Interviewer: Which surface does this nanobody cover on its target, a DUF4920 domain-containing protein from an Acidobacteriota bacterium?

The target sequence is MPTRLLLALALALSSLAAEESWTGLLTDAMCARQDQSVHPVSCMIGCAKGGFGLVLENGRFLKFDPAGNEKALAALKATSKEKQVEATVKGSLAGETIAVTALELK

The starting nanobody is QVQLQESGGGLVQAGGSLRLSCAASERLSSFVSMGWFRQAPGREREFLAQIDLKDGKTYYAESVKDRTTISRDNAKNTVYLEMNNLNADDTGIYFCAAFARSKKGLPGMKPYWGQGTQVTVSS

Folding the sequences together gives this model.
């Protein structure tokens, strides 16, 4: 098989299977733009109605879809961390919202 | 002590344009990013636009991206917001924010906020 054909197939498969990954601070949407060093997990859980998302290294906040909010709430209730919970999130970005397929605390 | 001063607010006619400035008390390069937010009475603060101060990359809320521009002038330590085709839903207090890296070893950003400037869109 010609090498060019194999490269084209690999690129097409990568494109079709492309899922993005983000790492940042997991927090509630209501307080996402506040100093996270003074924002405890108990307050994040208390604000769950507003949803969750990630604060990225560049200061951008990406919200989660409903499935992501459920995963985030479950993870926050299970963690022993008190604040500044880092997470890696997999999914696809639509505007400013991640359609979450996986969420893992660091 | 970081200070952010918004200017350019006031009364604007529907269909008109908004041009706001945010002057920082420090060089823009001391921040990771800066952005614009707004808040109408009784509503949550809404993200509008953000600029990464290292590479100049811009991000916009989907609801306003077709009529909004964020830009910067490093020499003046100033970030700008321009928004066209204003309507009554654009009325609110517009805030400038700057995001600096947290203290060494801590994840996340340290936010700084301006006092906000009122924009009122009349029909």
């Amino acid at each position: 098989m010609p090498t060019r054909l194999l490269l084209a197939l690999a690129l097409a498969l990568s494109s079709l299977a492309a899922e993005e990954s983000w790492t940042g601070l997991l927090t509630d949407a209501m307080c996402a733009r506040q100093d996270q060093s003074v924002h405890p997990v108990s307050c994040m859980i208390g604000c769950a109605k507003g949803g969750f998302g990630l604060v990225l290294e560049n200061g951008r906040f990406l919200k989660f879809d409903p499935a992501g909010n459920e995963k985030a709430l479950a993870a926050l209730k299970a963690t022993s961390k008190e604040k500044q919970v880092e997470a890696t999130v997999k999914g696809s970005l639509a505007g400013e919202t991640i359609a979450v397929t996986a969420l893992e605390l660091k | 002590q970081v200070q952010l001063q918004e200017s350019g607010g006031g009364l604007v006619q529907a269909g008109g344009s908004l041009r706001l400035s945010c002057a920082a008390s420090e060089r823009l390069s001391s921040f990771v990013s800066m952005g614009w937010f707004r808040q109408a009475p009784g509503r949550e603060r809404e993200f509008l636009a953000q600029i990464d101060l290292k590479d100049g990359k811009t991000y916009y809320a989907e609801s306003v991206k077709d009529r909004t521009t964020i830009s910067r002038d490093n020499a003046k330590n100033t970030v700008y917001l321009e928004m066209n085709n204003l309507n009554a839903d654009d009325t609110g207090i517009y805030f400038c924010a700057a995001f600096a890296r947290s203290k060494k070893g801590l994840p996340g950003m340290k936010p700084y906020w301006g006092q906000g400037t009122q924009v009122t869109v009349s029909s």

Designer: A patch of loops and strands. Numbering each chain sequentially, the nanobody's Ser33 and Gln50 hydrogen-bond to the backbone of target Asn58. Its framework rests against target Arg33, while CDR3 reaches target Leu25, Asp35 and Gln84. All structures and binding changes here are model predictions, not observations.

Interviewer: What do Phe99→Tyr and Met109→Leu do in CDR3?

Designer: The mutant comes out ahead in the prediction and becomes the current lead. Leu109 lies against target Asn58, where methionine met Glu57. Tyr99, like phenylalanine, only grazes target Arg33, which gains a contact with the binder's Phe47. Neither substitution can be credited alone.

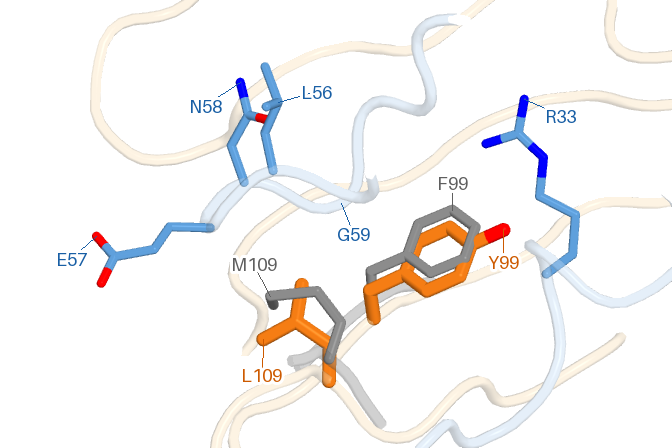
Met109→Leu and Phe99→Tyr near target Arg33, Glu57 and Asn58, with old side chains gray, new ones orange and target residues blue. Throughout, dashed lines are the polar contacts of just the one model drawn; the text follows the consensus of the predictions, so the two can differ.

Interviewer: And Ser33→Asp in CDR1, with Leu109→Arg?

Designer: Predicted affinity is far lower, with no reliable pose. Both substitutions put charge beside target Asn58, where serine bonded and leucine packed, and burying charge may be costly.

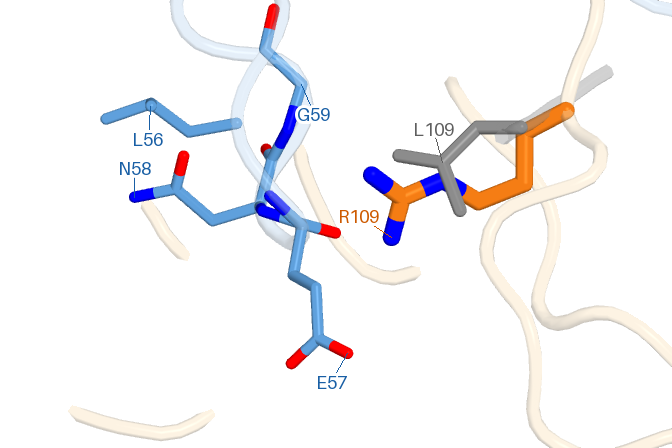
Leu109→Arg on the earlier pose, near target Glu57 and Asn58.

Interviewer: How about Ser33→Trp with Tyr59→Gln in CDR2?

Designer: It underperforms badly in silico, and its placement is uncertain. Tryptophan may crowd target Asn58, while glutamine removes the ring that lay against target Arg60.

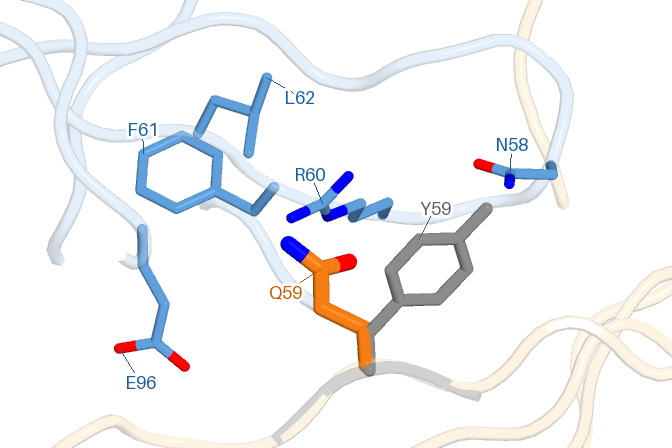
Tyr59→Gln on the earlier pose, near target Arg60.

Interviewer: What about Pro107→Leu and Gly108→Leu in CDR3?

Designer: This mutant scores above the current lead and replaces it. Pro107 touched target Leu25 and made a backbone hydrogen bond to Gln84; Leu107 loses that bond but covers Gly24, Leu25 and Glu86. Where glycine brushed target Leu25, Leu108 fits against it and against Gln36, Ser37 and Gln84. The added nonpolar surface probably helps. The binder's Arg101 also bonds to the backbone of target Glu57, while Leu109 loosens from Asn58.

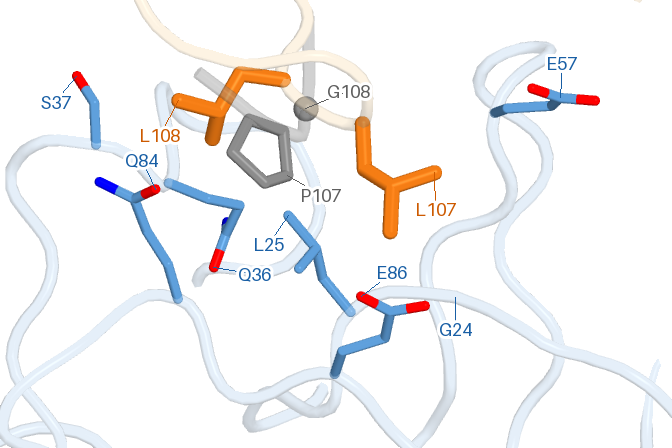
Pro107→Leu and Gly108→Leu near target Leu25, Gln36, Ser37 and Gln84.

Interviewer: Suppose we combine Val32→Leu in CDR1 and Pro111→Arg in CDR3?

Designer: That falls far behind in the prediction, without a trustworthy pose. Valine nestled against target Asn58, and proline against Gln34 and Asp35. Either larger replacement might not fit.

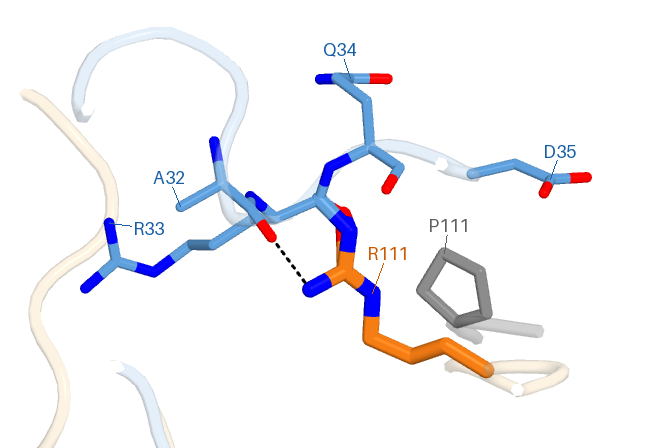
Pro111→Arg near target Gln34 and Asp35.

Interviewer: And Arg101→Met with Pro111→Leu?

Designer: It scores far below the current lead, and no dependable complex emerges. Methionine cannot make arginine's side-chain bond to target Glu57, and leucine may disturb the loop beside target Gln34 and Asp35.

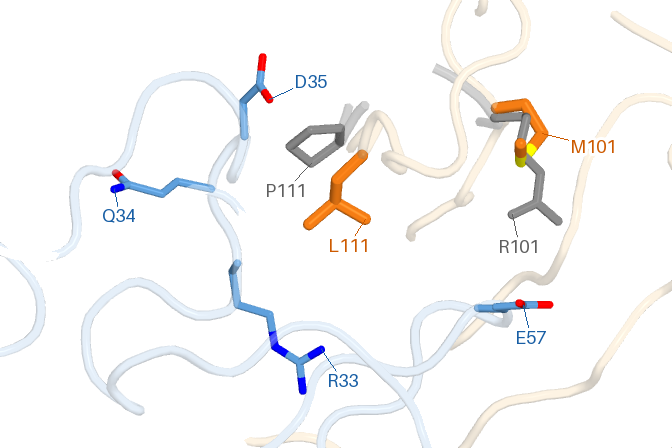
Pro111→Leu and Arg101→Met near target Asp35 and Glu57.

Interviewer: What happens with Ser33→Thr and Leu109→Tyr?

Designer: Predicted affinity drops sharply, leaving the pose unresolved. Threonine keeps a hydroxyl but adds a branch beside target Asn58. Leu109 only skimmed that loop, yet a ring may not fit there.

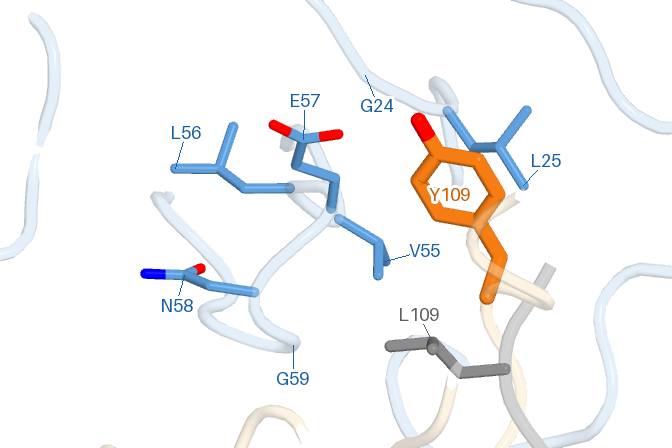
Leu109→Tyr near target Leu56, Glu57 and Asn58.

Interviewer: Then Ser33→Asn with Leu109→Ala?

Designer: The mutant lands far behind in silico, with no settled pose. Asparagine outgrows the serine that bonded to target Asn58, while alanine removes bulk that may support CDR3.

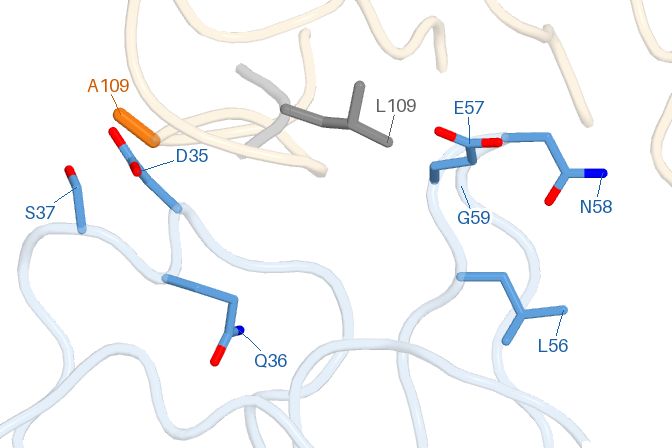
Leu109→Ala on the earlier pose, near target Asp35 and Asn58.

Interviewer: How do Ser33→Ile and Tyr99→Leu fare?

Designer: Far below the current lead in the prediction. The nanobody docks differently: Ile33 meets target Met30, and Leu99 meets Met30 and Cys31, rather than Asn58 and Arg33. These greasy contacts apparently cannot replace the earlier arrangement.

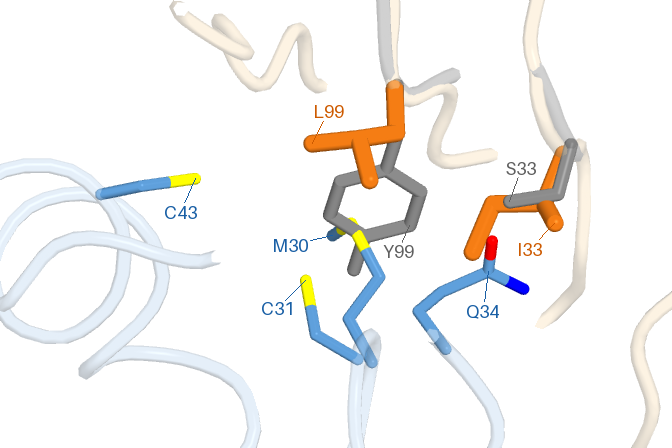
Ser33→Ile and Tyr99→Leu near target Met30 and Cys31, with the old binder laid onto the new pose.

Interviewer: What of Val32→Leu, Ser33→Thr, Tyr59→Asp and Tyr99→Gln together?

Designer: They underperform heavily in silico, giving no credible pose. Both CDR1 contacts with target Asn58 are altered and the rings near target Arg60 and Arg33 disappear, so blame cannot be assigned.

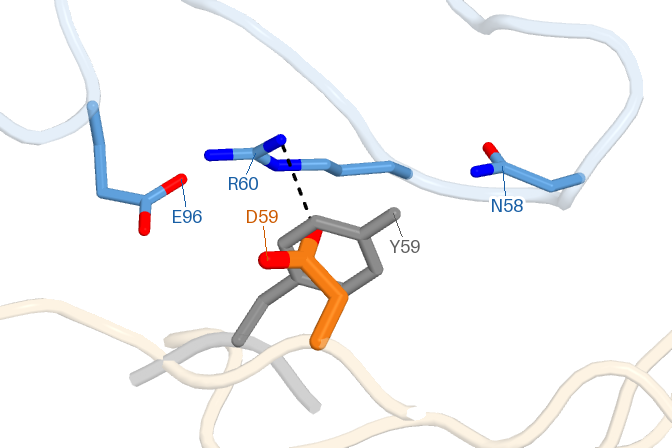
Tyr59→Asp near target Arg60.

Interviewer: And Val32→Ser with Leu109→Lys?

Designer: Predicted affinity is much lower, and the docking is unclear. Polar groups replace nonpolar ones at target Asn58, which may prefer their cover.

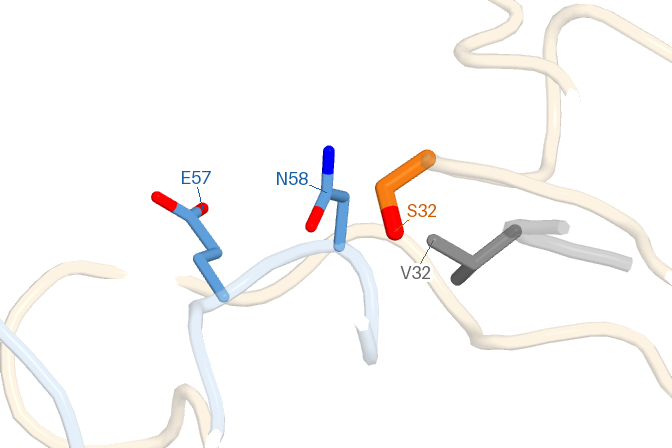
Val32→Ser near target Glu57 and Asn58.

Interviewer: What about Tyr59→His with Lys104→Leu in CDR3?

Designer: It comes out far behind in the prediction, with no firm placement. Histidine offers target Arg60 a smaller ring. Lysine merely brushed target Ser37, so its contacts explain little.

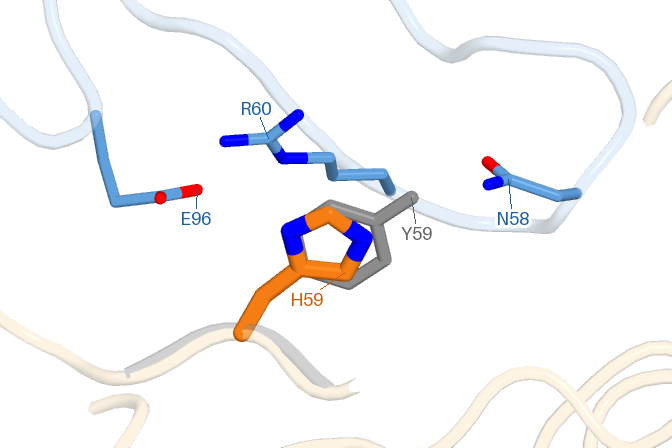
Tyr59→His on the earlier pose, near target Arg60.

Interviewer: And Ser33→Asn paired with Pro111→Ala?

Designer: That scores far below the current lead. Asn33 keeps the bond to target Asn58's backbone, but the binder's Gln50 loses its own. Alanine gives up proline's packing on target Gln34 and Asp35, just grazing Arg33. Preserving the bond at position 33 is evidently not enough.

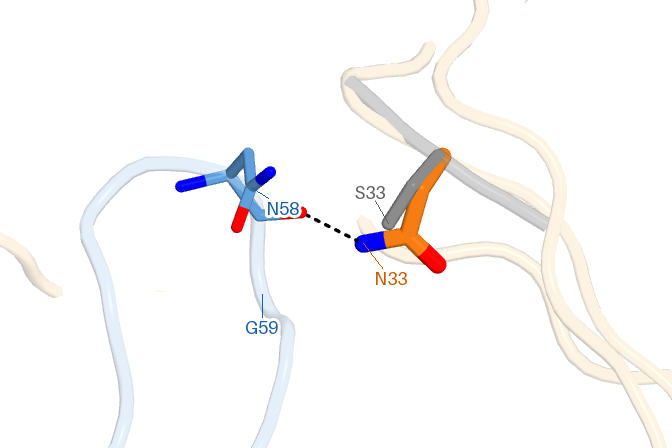
Ser33→Asn near target Asn58 and Gly59.

Interviewer: How about Ser33→Lys with Asp52→Ser in CDR2?

Designer: Predicted affinity falls steeply, and no pose is convincing. Both positions border target Asn58, where aspartate made only slight contact and a long lysine may lack room.

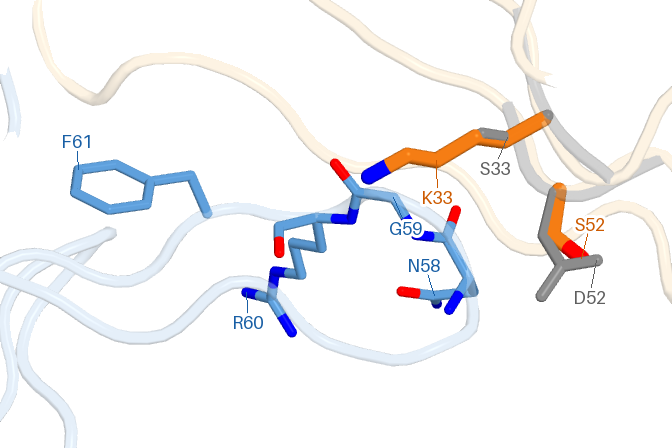
Ser33→Lys and Asp52→Ser on the earlier pose, near target Asn58.

Interviewer: What do Leu107→Ile and Leu109→Arg give?

Designer: A mutant that underperforms by a wide margin in silico. Arg109 gains a salt bridge with target Asp35 and a hydrogen bond to Ser37, but the pose shifts. Ile107 touches target Gln84 instead of Gly24, Leu25 and Glu86, and the binder's Arg101, Leu108 and Pro111 each lose a contact. The new bonds seem not to repay the disruption.

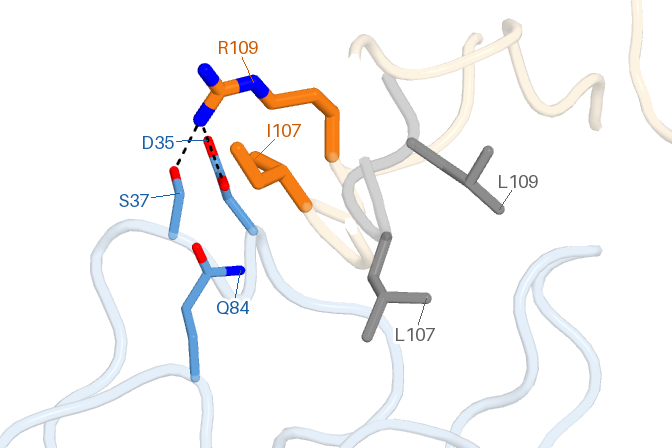
Leu107→Ile and Leu109→Arg near target Asp35, Ser37 and Gln84, with the old binder laid onto the new pose.

Interviewer: And Ser33→Gly, Leu53→Ile, Leu106→Lys and Pro111→Thr?

Designer: This mutant outperforms the current lead in silico and takes its place. Glycine gives up the bond to target Asn58, and threonine the packing on Gln34 and Asp35. Positions 53 and 106 have no lasting contact before or after. However, the binder's Asp52 now packs against target Asn58, and Tyr99 both bonds to and lies against target Arg33, though Phe37 and Arg101 lose contacts. Glycine may let its neighbors settle closer, but no substitution is isolated.

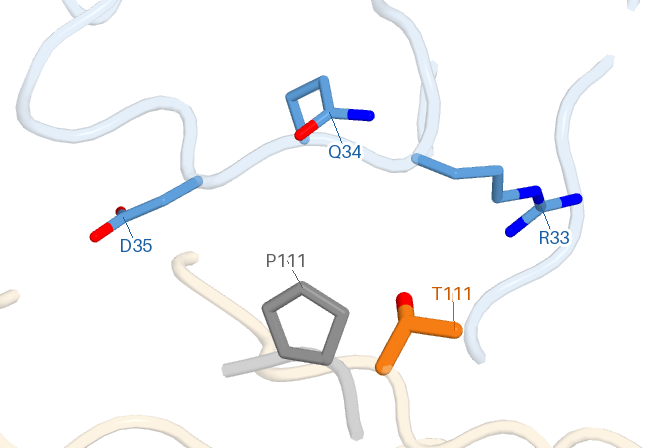
Pro111→Thr near target Arg33, Gln34 and Asp35.

Interviewer: What about Gly56→Ser in CDR2 with Lys104→Gly?

Designer: Predicted affinity is about level, so the current lead stays. Position 56 remains off the interface. Glycine removes the salt bridge Lys104 now makes with target Asp35, while the binder's Glu62 gains a backbone bond to target Glu96. The bridge may be dispensable, or its loss offset.

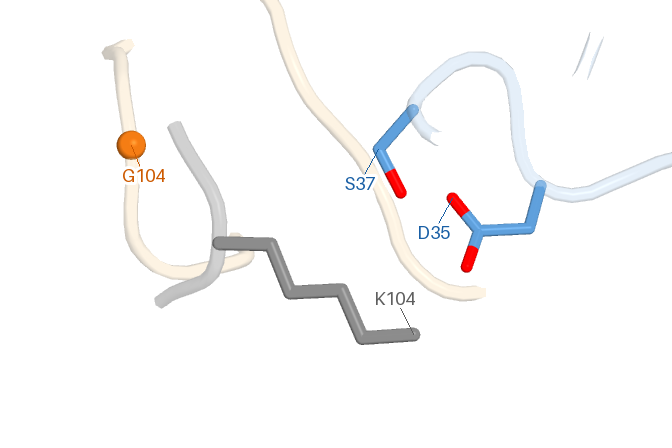
Lys104→Gly near target Asp35 and Ser37.

Interviewer: And Tyr59→Phe with Tyr99→Leu?

Designer: It comes out far behind in the prediction. Phe59 still rests on target Arg60. Leu99 keeps target Gly59 but loses both the bond and the packing with Arg33, the likelier cause, although Tyr59's hydroxyl could matter too.

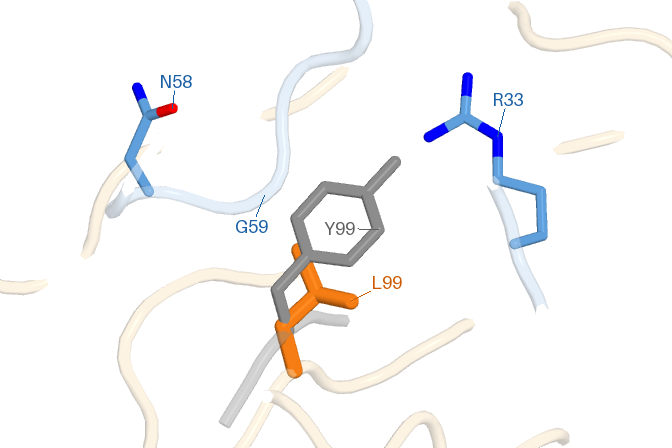
Tyr99→Leu near target Arg33 and Gly59.

Interviewer: Which design is best overall?

Designer: The one carrying Ser33→Gly, Leu53→Ile, Phe99→Tyr, Leu106→Lys, Pro107→Leu, Gly108→Leu, Met109→Leu and Pro111→Thr. Its predicted affinity is far higher than the start's, with a confidently modelled interface.

Its sequence is QVQLQESGGGLVQAGGSLRLSCAASERLSSFVGMGWFRQAPGREREFLAQIDIKDGKTYYAESVKDRTTISRDNAKNTVYLEMNNLNADDTGIYFCAAYARSKKGKLLLKTYWGQGTQVTVSS

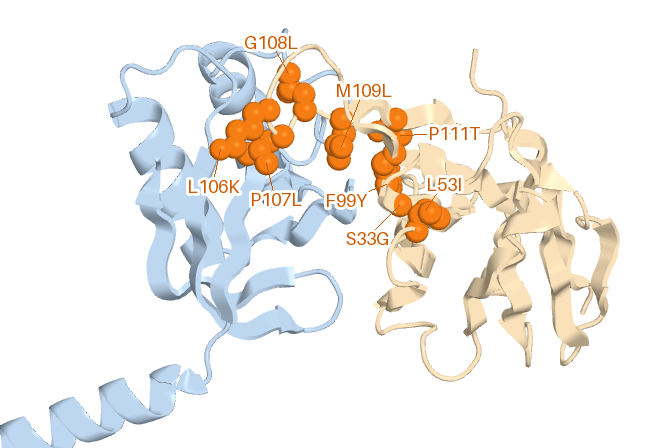
The whole final complex, with the target pale blue, the binder pale orange and side chains that differ from the start as orange spheres.

Interviewer: So what does this target want from a binder?

Designer: The predictions favor enclosing target Asn58 with a compact Val32 and the hydrogen-bonding Gln50 and Asp52. They favor aromatic rings against the target's arginines: Tyr59 on Arg60, and Tyr99 and Trp113 on Arg33. Leucines at binder positions 107 and 108 cover the patch around target Leu25, Gln36 and Gln84, while Lys104's salt bridge looks optional.

They disfavor anything larger than serine at binder position 33, replacing either tyrosine, and swapping Leu109 for a charged, aromatic or tiny residue. Those substitutions always came with others, so each warning is an inference.